The target is a MarR-family DNA-binding transcriptional regulator from Actinomycetes.

Target sequence: MSSEREELVARLIDASRALSTETVMFHTAIAERQGLSAVETKAMDYLARFGPLTPKQLSERSGLAPASVTALIDRLERKGTVKRTPHPRDRRRLLVELNPEYARSIAPLWDHLIQQVRELCATYSDEQLALVADFTVEAARITHEAAARLTDR

Starting nanobody, numbered sequentially along the chain: QVQLQESGGGLVQAGGSLKLSCTASGLTFSDYSVGWFRQIARKKREFVASIIFLGNFTNYLDSVKGRFIISRDDAKNTLYLQMNSLKPEDTAVYYCAASLGWFGARSEEQYAYWGQGTQVTVSS

In silico complex, binder last:
Amino acid sequence: MSSEREELVARLIDASRALSTETVMFHTAIAERQGLSAVETKAMDYLARFGPLTPKQLSERSGLAPASVTALIDRLERKGTVKRTPHPRDRRRLLVELNPEYARSIAPLWDHLIQQVRELCATYSDEQLALVADFTVEAARITHEAAARLTDR
Amino acid sequence: QVQLQESGGGLVQAGGSLKLSCTASGLTFSDYSVGWFRQIARKKREFVASIIFLGNFTNYLDSVKGRFIISRDDAKNTLYLQMNSLKPEDTAVYYCAASLGWFGARSEEQYAYWGQGTQVTVSS
């Protein structure tokens, strides 16, 4: 591996860590404006990323105990950030999903960042953007698996 | 209760065009990430196109990019898929779908609400 290649890999690792830090800081700032705890914010992020989930799925993905997830969903529902809806294939089960009214209310908080991202992306070719997107997807998968190994019980 | 209904499918010759529509009751499309998927025979549903709720970014399956155009008319609460330069391999049942997920709207597991599908058949 060339010295230049090792430097590029180091830059990618450093940049990825910096981006992760700033992403967390941004989500924390939104959560503070919305009166959400860290645990509540984590649950909202899973729902935003994966769409509607059963309480069991939310427990499995988040690592939270089932009793904790039930109480968490109750709190979020009282705050108007989520709602329970009938499961499309088993009406005796419920899905938890973001409340569309809440999602609409926080969308403006993202406006400035989205605009800056659009401007940044405009300086790149389609091929370059596709490469960055592909790398980022794989990096997220690797990071998720690495985190799972640390919490493996 | 949410209902999505596709229309506009049919038989068309290769090189032709069709415009699919999806109407919704029980939800407002502008509050959701919305998309089109297709299913060939017994295969897994394949992502075709989406509009992401946050930022209204559009995504397309590589093989349809430049030929298909997803759009939404908020006044009519209707999602569209304009399909041009159709090929026999575009033959499938096309589904409309909606999700509150704001990332990764390419996976069918991220969509909670689905229509019944409309058949598109492209003859050679």
């Amino acid at each position: 591996m060339s010295s230049e290649r090792e430097e590029l890999v180091a830059r990618l690792i450093d940049a990825s860590r910096a981006l992760s830090t700033e992403t967390v800081m941004f989500h924390t700032a939104i959560a503070e404006r919305q009166g959400l705890s860290a645990v509540e914010t984590k649950a909202m992020d899973y729902l935003a990323r994966f769409g509607p989930l059963t309480p069991k799925q939310l427990s499995e993905r988040s690592g939270l105990a089932p009793a904790s997830v039930t109480a968490l969903i109750d709190r979020l529902e009282r705050k108007g950030t989520v709602k329970r809806t009938p499961h499309p294939r088993d009406r005796r089960r419920l899905l938890v999903e973001l409340n569309p009214e809440y999602a609409r209310s926080i969308a403006p908080l993202w406006d400035h960042l989205i605009q800056q991202v659009r401007e940044l992306c405009a300086t790149y070719s389609d091929e370059q953007l596709a490469l960055v997107a592909d790398f980022t997807v794989e990096a997220a998968r690797i990071t998720h698996e690495a985190a799972a190994r640390l919490t493996d019980r | 209760q949410v209902q999505l209904q596709e229309s506009g499918g049919g038989l068309v010759q290769a090189g032709g065009s069709l415009k699919l529509s999806c109407t919704a009751s029980g939800l407002t499309f502008s509050d959701y990430s919305v998309g089109w998927f297709r299913q060939i025979a017994r295969k897994k549903r394949e992502f075709v196109a989406s509009i992401i709720f946050l930022g209204n970014f559009t995504n397309y399956l590589d093989s349809v990019k430049g030929r298909f155009i997803i759009s939404r008319d908020d006044a009519k609460n209707t999602l569209y898929l304009q399909m041009n330069s159709l090929k026999p391999e575009d033959t499938a049942v096309y589904y409309c779908a909606a999700s509150l997920g704001w990332f990764g709207a390419r996976s069918e597991e991220q969509y909670a609400y689905w229509g019944q599908g409309t058949q598109v058949t492209v003859s050679s």

All structures and binding outcomes here come from computed models of the complex, not from measurement.

The variant with L to D at position 54 looks, in prediction, like a far worse binder than the starting design, which remains the baseline. L54, in CDR2, rests against target A107 and W110, whereas the variant cannot be placed reliably on the target. A carboxylate is probably costly to strip of water against this nonpolar patch.

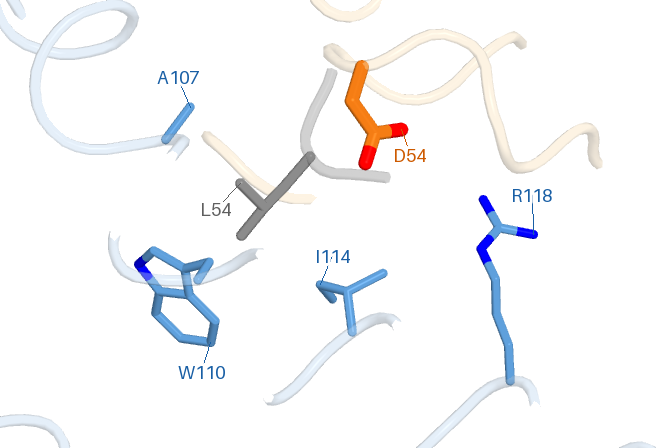
L to D at position 54, overlaid on the baseline pose, with the old side chain gray, the new one orange and target A107, W110, I114 and R118 blue. The close-ups each come from a single predicted structure, whose polar contacts are dashed; a bond that most other predictions lack is treated as absent in the text.

The variant with F to M at position 53 and S to D at position 99 probably binds far less strongly, according to the model. Binder F53 lies against target A103 and A107, while S99 makes no consistent contact. No dependable binding mode emerges afterwards. Losing a flat ring over small alanines or adding a charge at the base of CDR3 could each be responsible.

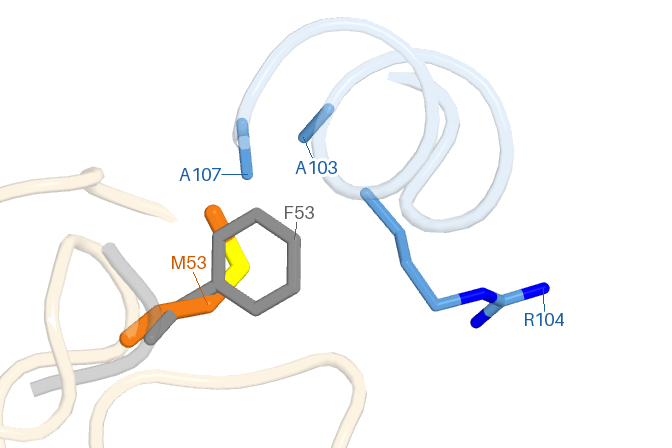
F to M at position 53, with target A103, R104 and A107.

Where L to Y at position 100 and A to D at position 112 are made, predicted affinity drops sharply. In the baseline's CDR3, L100 contacts target E97, L98 and P100, and A112 meets target P52. The variant's placement is uncertain. Tyrosine may be too bulky, or aspartate may be unsuited to a nonpolar proline ring.

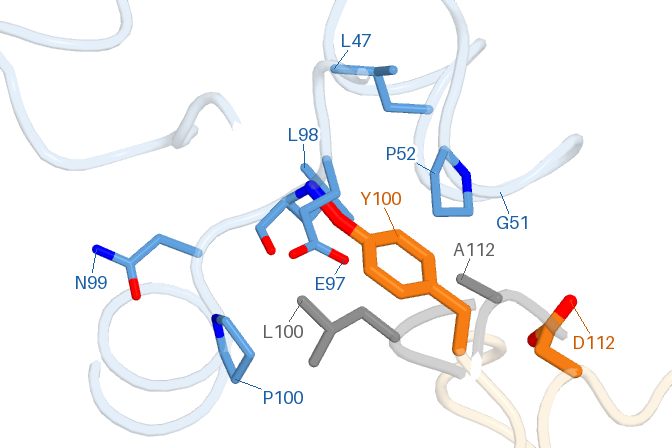
L to Y at position 100 and A to D at position 112, with target residues including P52, E97, L98 and P100.

By the model's reckoning, the variant with F to P at position 57 and Y to Q at position 113 is a much weaker binder than the baseline. Binder F57 covers target I114 and R118, and binder Y113 hydrogen-bonds to target E97. The variant yields no trustworthy complex. Proline removes an aromatic surface and may distort CDR2, while glutamine may not reach the glutamate.

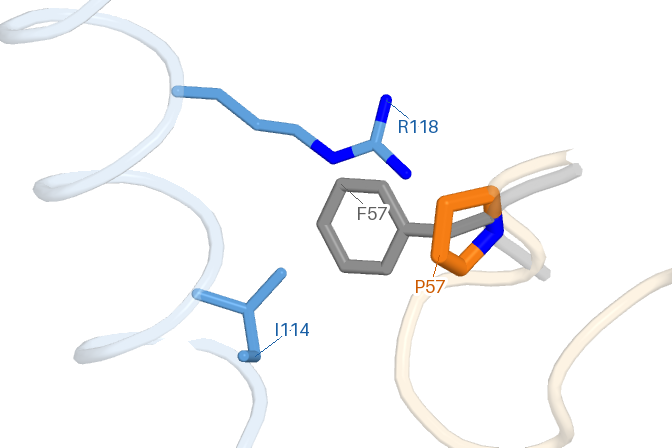
F to P at position 57, with target I114 and R118.

The variant with D to T at position 31 and Y to D at position 32 looks like a far worse binder in the model. In CDR1, D31 forms a salt bridge with target R104 and Y32 leans on target P100. The variant has no well-defined position. Threonine cannot pair charges and aspartate has no ring to set against proline, so either loss may matter.

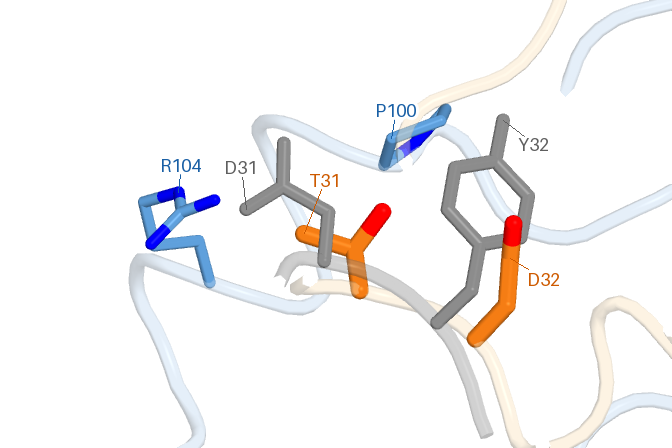
D to T at position 31 and Y to D at position 32, with target P100 and R104.

The variant with Y to R at position 32 and Y to F at position 113 is predicted to bind much less strongly. These tyrosines engage target P100 and E97, respectively, and without them the complex is unresolved. Phenylalanine lacks the hydrogen-bonding hydroxyl, and arginine may be repelled by target R104, but the effects cannot be separated.

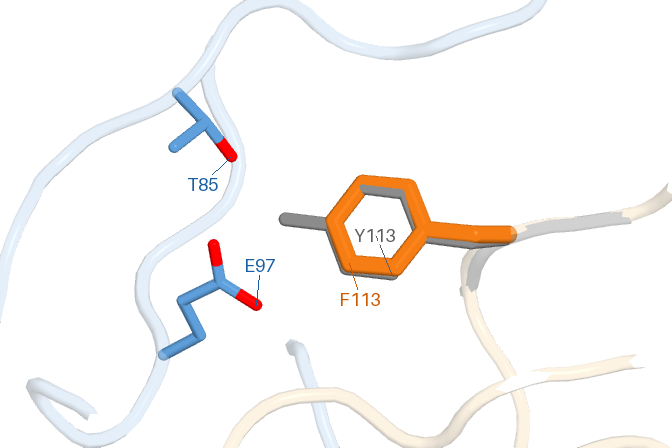
Y to F at position 113, overlaid on the baseline pose, with target T85 and E97.

With L to Q at position 54 and Y to R at position 113, computed affinity falls steeply. The original residues contact target A107 and W110 and hydrogen-bond to target E97, respectively; the new contacts cannot be assigned with confidence. Arginine could in principle pair with E97, but nothing shows that it does. The result fits a preference for a nonpolar residue at position 54 without isolating it.

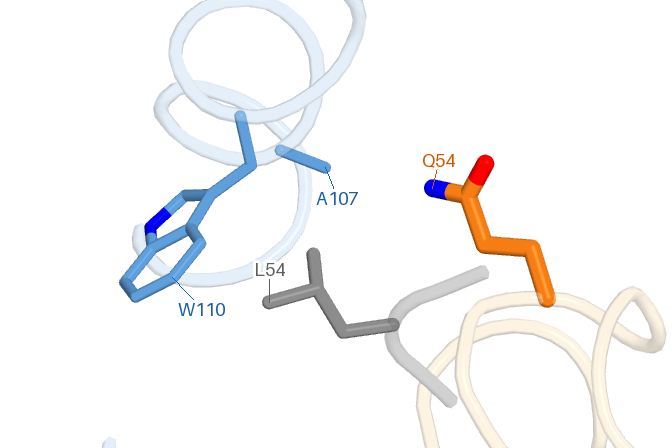
L to Q at position 54, overlaid on the baseline pose, with target A107 and W110.

The model rates the variant with L to A at position 100 and W to L at position 102 a stronger binder, and it becomes the baseline. Binder A100 keeps contact with target E97 and L98 but gives up P100. Binder L102 retains the packing and backbone-to-backbone hydrogen bond with target A48, while exchanging target I106 and W110 for L98 and A103. Smaller side chains may let CDR3 seat more comfortably, although neither substitution can be credited alone.

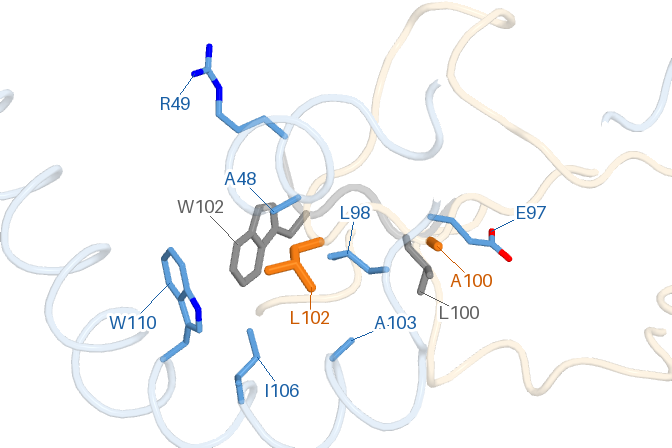
W to L at position 102 and L to A at position 100, with target A48, R49, E97, L98, A103, I106 and W110.

The variant with F to I at position 53 and S to T at position 99 looks, as modelled, like a worse binder than the baseline. Position 53 leaves target A103 and A107 for R104. Position 99, which grazes target G51 and P52 as serine, grazes only P52 as threonine. Binder S30 gains a backbone hydrogen bond to target R104, but binder A100 loses target E97. Branched isoleucine may cover the alanines less well than a ring, though threonine could also contribute.

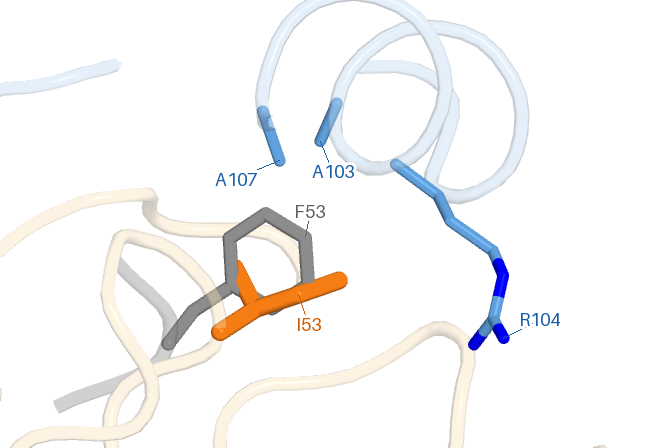
F to I at position 53, with target A103, R104 and A107.

The variant with L to F at position 54 is expected to bind about as strongly as the baseline and is not kept. The ring preserves contact with target A107 and W110 and adds I106 and I114, and binder R45 no longer lies near the like-charged target R89. These apparent gains do not explain the unchanged outcome. Leucine may already supply enough nonpolar surface.

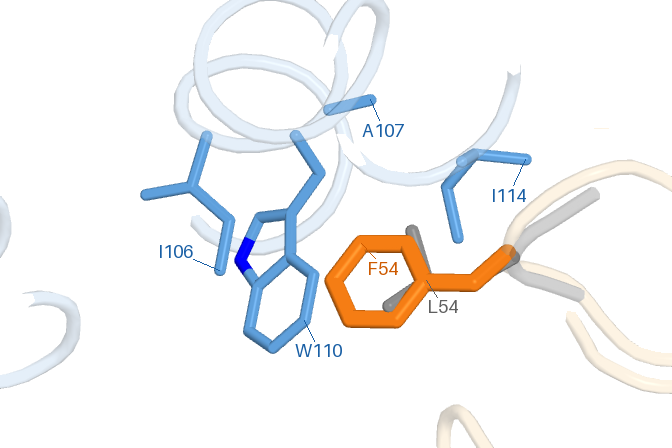
L to F at position 54, with target I106, A107, W110 and I114.

Where S to T at position 33 and A to M at position 105 are made, predicted affinity climbs, and both enter the baseline. Position 33 has no persistent target contact before or after. Binder A105 also has none, but M105 reaches target R49, F50 and G51. The long, flexible methionine plausibly extends the interface over this helix end, although an indirect effect of threonine remains possible.

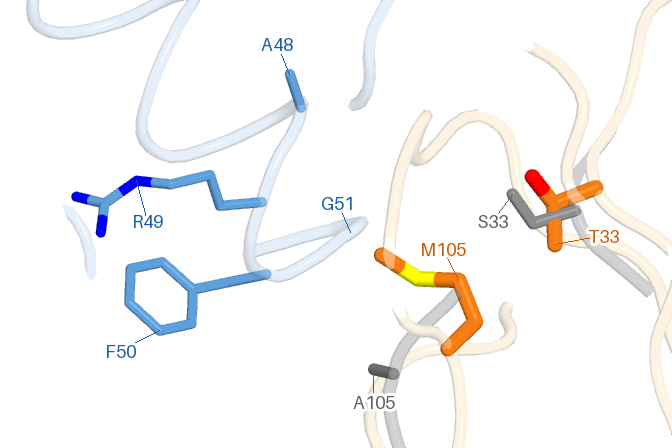
A to M at position 105 and S to T at position 33, with target A48, R49, F50 and G51.

By the model's reckoning, the variant with G to E at position 104 is a stronger binder than the baseline, which it replaces. Glycine makes no lasting contact, and glutamate only brushes target R49. Elsewhere, binder Q110 gains a hydrogen bond to the backbone of target F50, while binder F103 loses a backbone hydrogen bond with target A48. The contacts give no clear explanation; a shift in CDR3 or longer-range attraction to R49 may contribute.

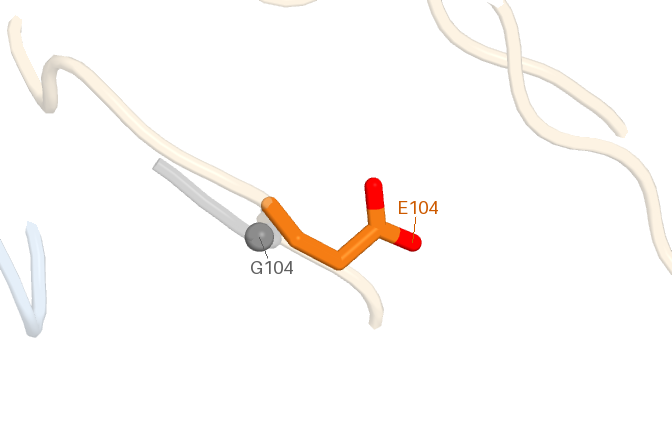
G to E at position 104, with no target residue near enough to be drawn.

The variant with D to F at position 31 and Q to H at position 110 looks like a far worse binder in prediction. In the baseline, these positions supply the salt bridge to target R104 and the hydrogen bond to target F50. The variant finds no convincing arrangement on the target. Phenylalanine removes the charge, and histidine may not reproduce the reach of glutamine.

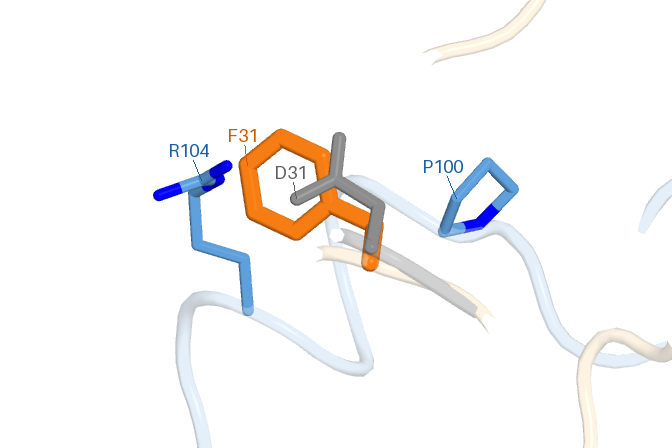
D to F at position 31, overlaid on the baseline pose, with target P100 and R104.

The variant with D to Y at position 31 and M to D at position 105 probably binds far less strongly, as computed. Binder Y31 lies against target R104 in place of the salt bridge, and binder D105 loses the methionine's contacts with target R49, F50 and G51. Either loss could account for the decline, and the nearby R49 does not become a stable partner for the short aspartate.

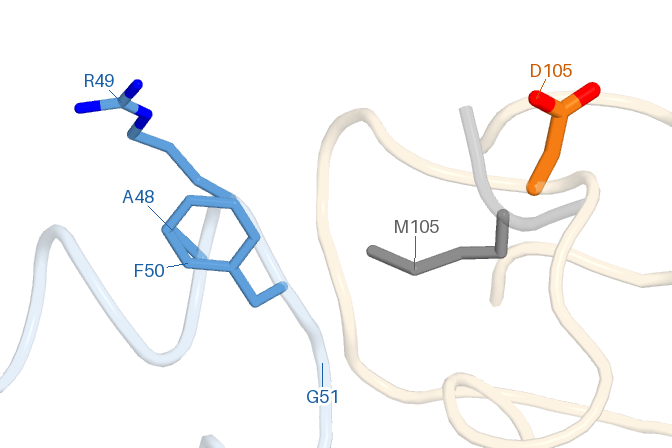
M to D at position 105, with target A48, R49, F50 and G51.

With L to V at position 102 and A to M at position 112, modelled affinity falls far below the baseline. Binder V102 keeps the hydrogen bond and packing with target A48 but no longer reaches target L98. Binder M112 keeps target P52 and adds T85, P88 and L95. Valine may be too short, or methionine may crowd the edge of the site despite touching more of it.

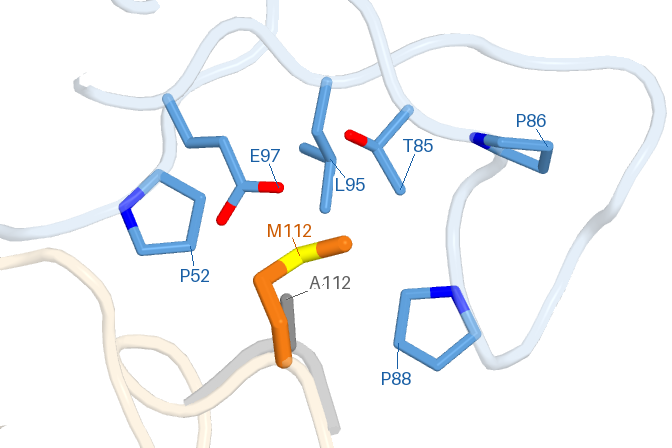
A to M at position 112, with target P52, T85, P86, P88, L95 and E97.

The best design overall carries S to T at position 33, L to A at position 100, W to L at position 102, G to E at position 104 and A to M at position 105. It is predicted to bind far better than the starting nanobody, through a confidently modelled interface.

Final sequence: QVQLQESGGGLVQAGGSLKLSCTASGLTFSDYTVGWFRQIARKKREFVASIIFLGNFTNYLDSVKGRFIISRDDAKNTLYLQMNSLKPEDTAVYYCAASAGLFEMRSEEQYAYWGQGTQVTVSS

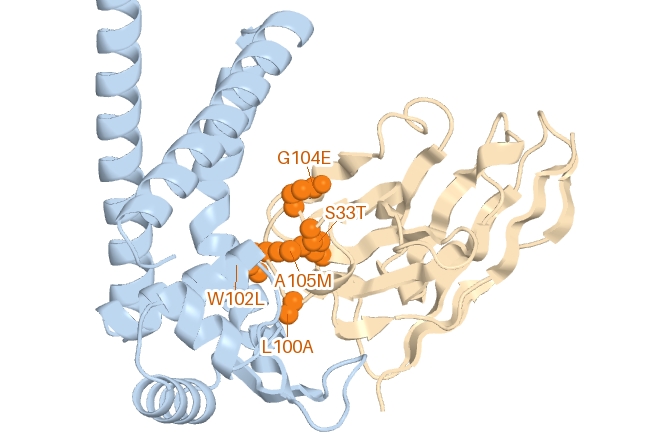
The final complex, with the target pale blue, the binder pale orange and side chains that differ from the start as orange spheres.

The predictions favor a binder with a nonpolar CDR2, in which F53, leucine or phenylalanine at position 54, and F57 cover target A103, A107, W110 and I114. In CDR3 they favor small A100 together with medium-sized L102 against target A48, E97 and L98, a long nonpolar M105 over target R49 to G51, and a small A112 at target P52. Glutamate is preferred to glycine at position 104. Binder Y32 on target P100 and the untested binder F103 on target A48, R49 and W110 complete the packing.

The favored polar links, from binder to target, are D31 to R104, Y113 to E97, Q110 to the F50 backbone, and the G55 and L102 backbones to R118 and A48. The predictions argue against aspartate at position 54. Less certainly, because the substitutions come in pairs, they also argue against polar residues at the packing positions, extra bulk at positions 100 and 112, and replacement of D31 or the aromatics at positions 32, 53, 57 and 113.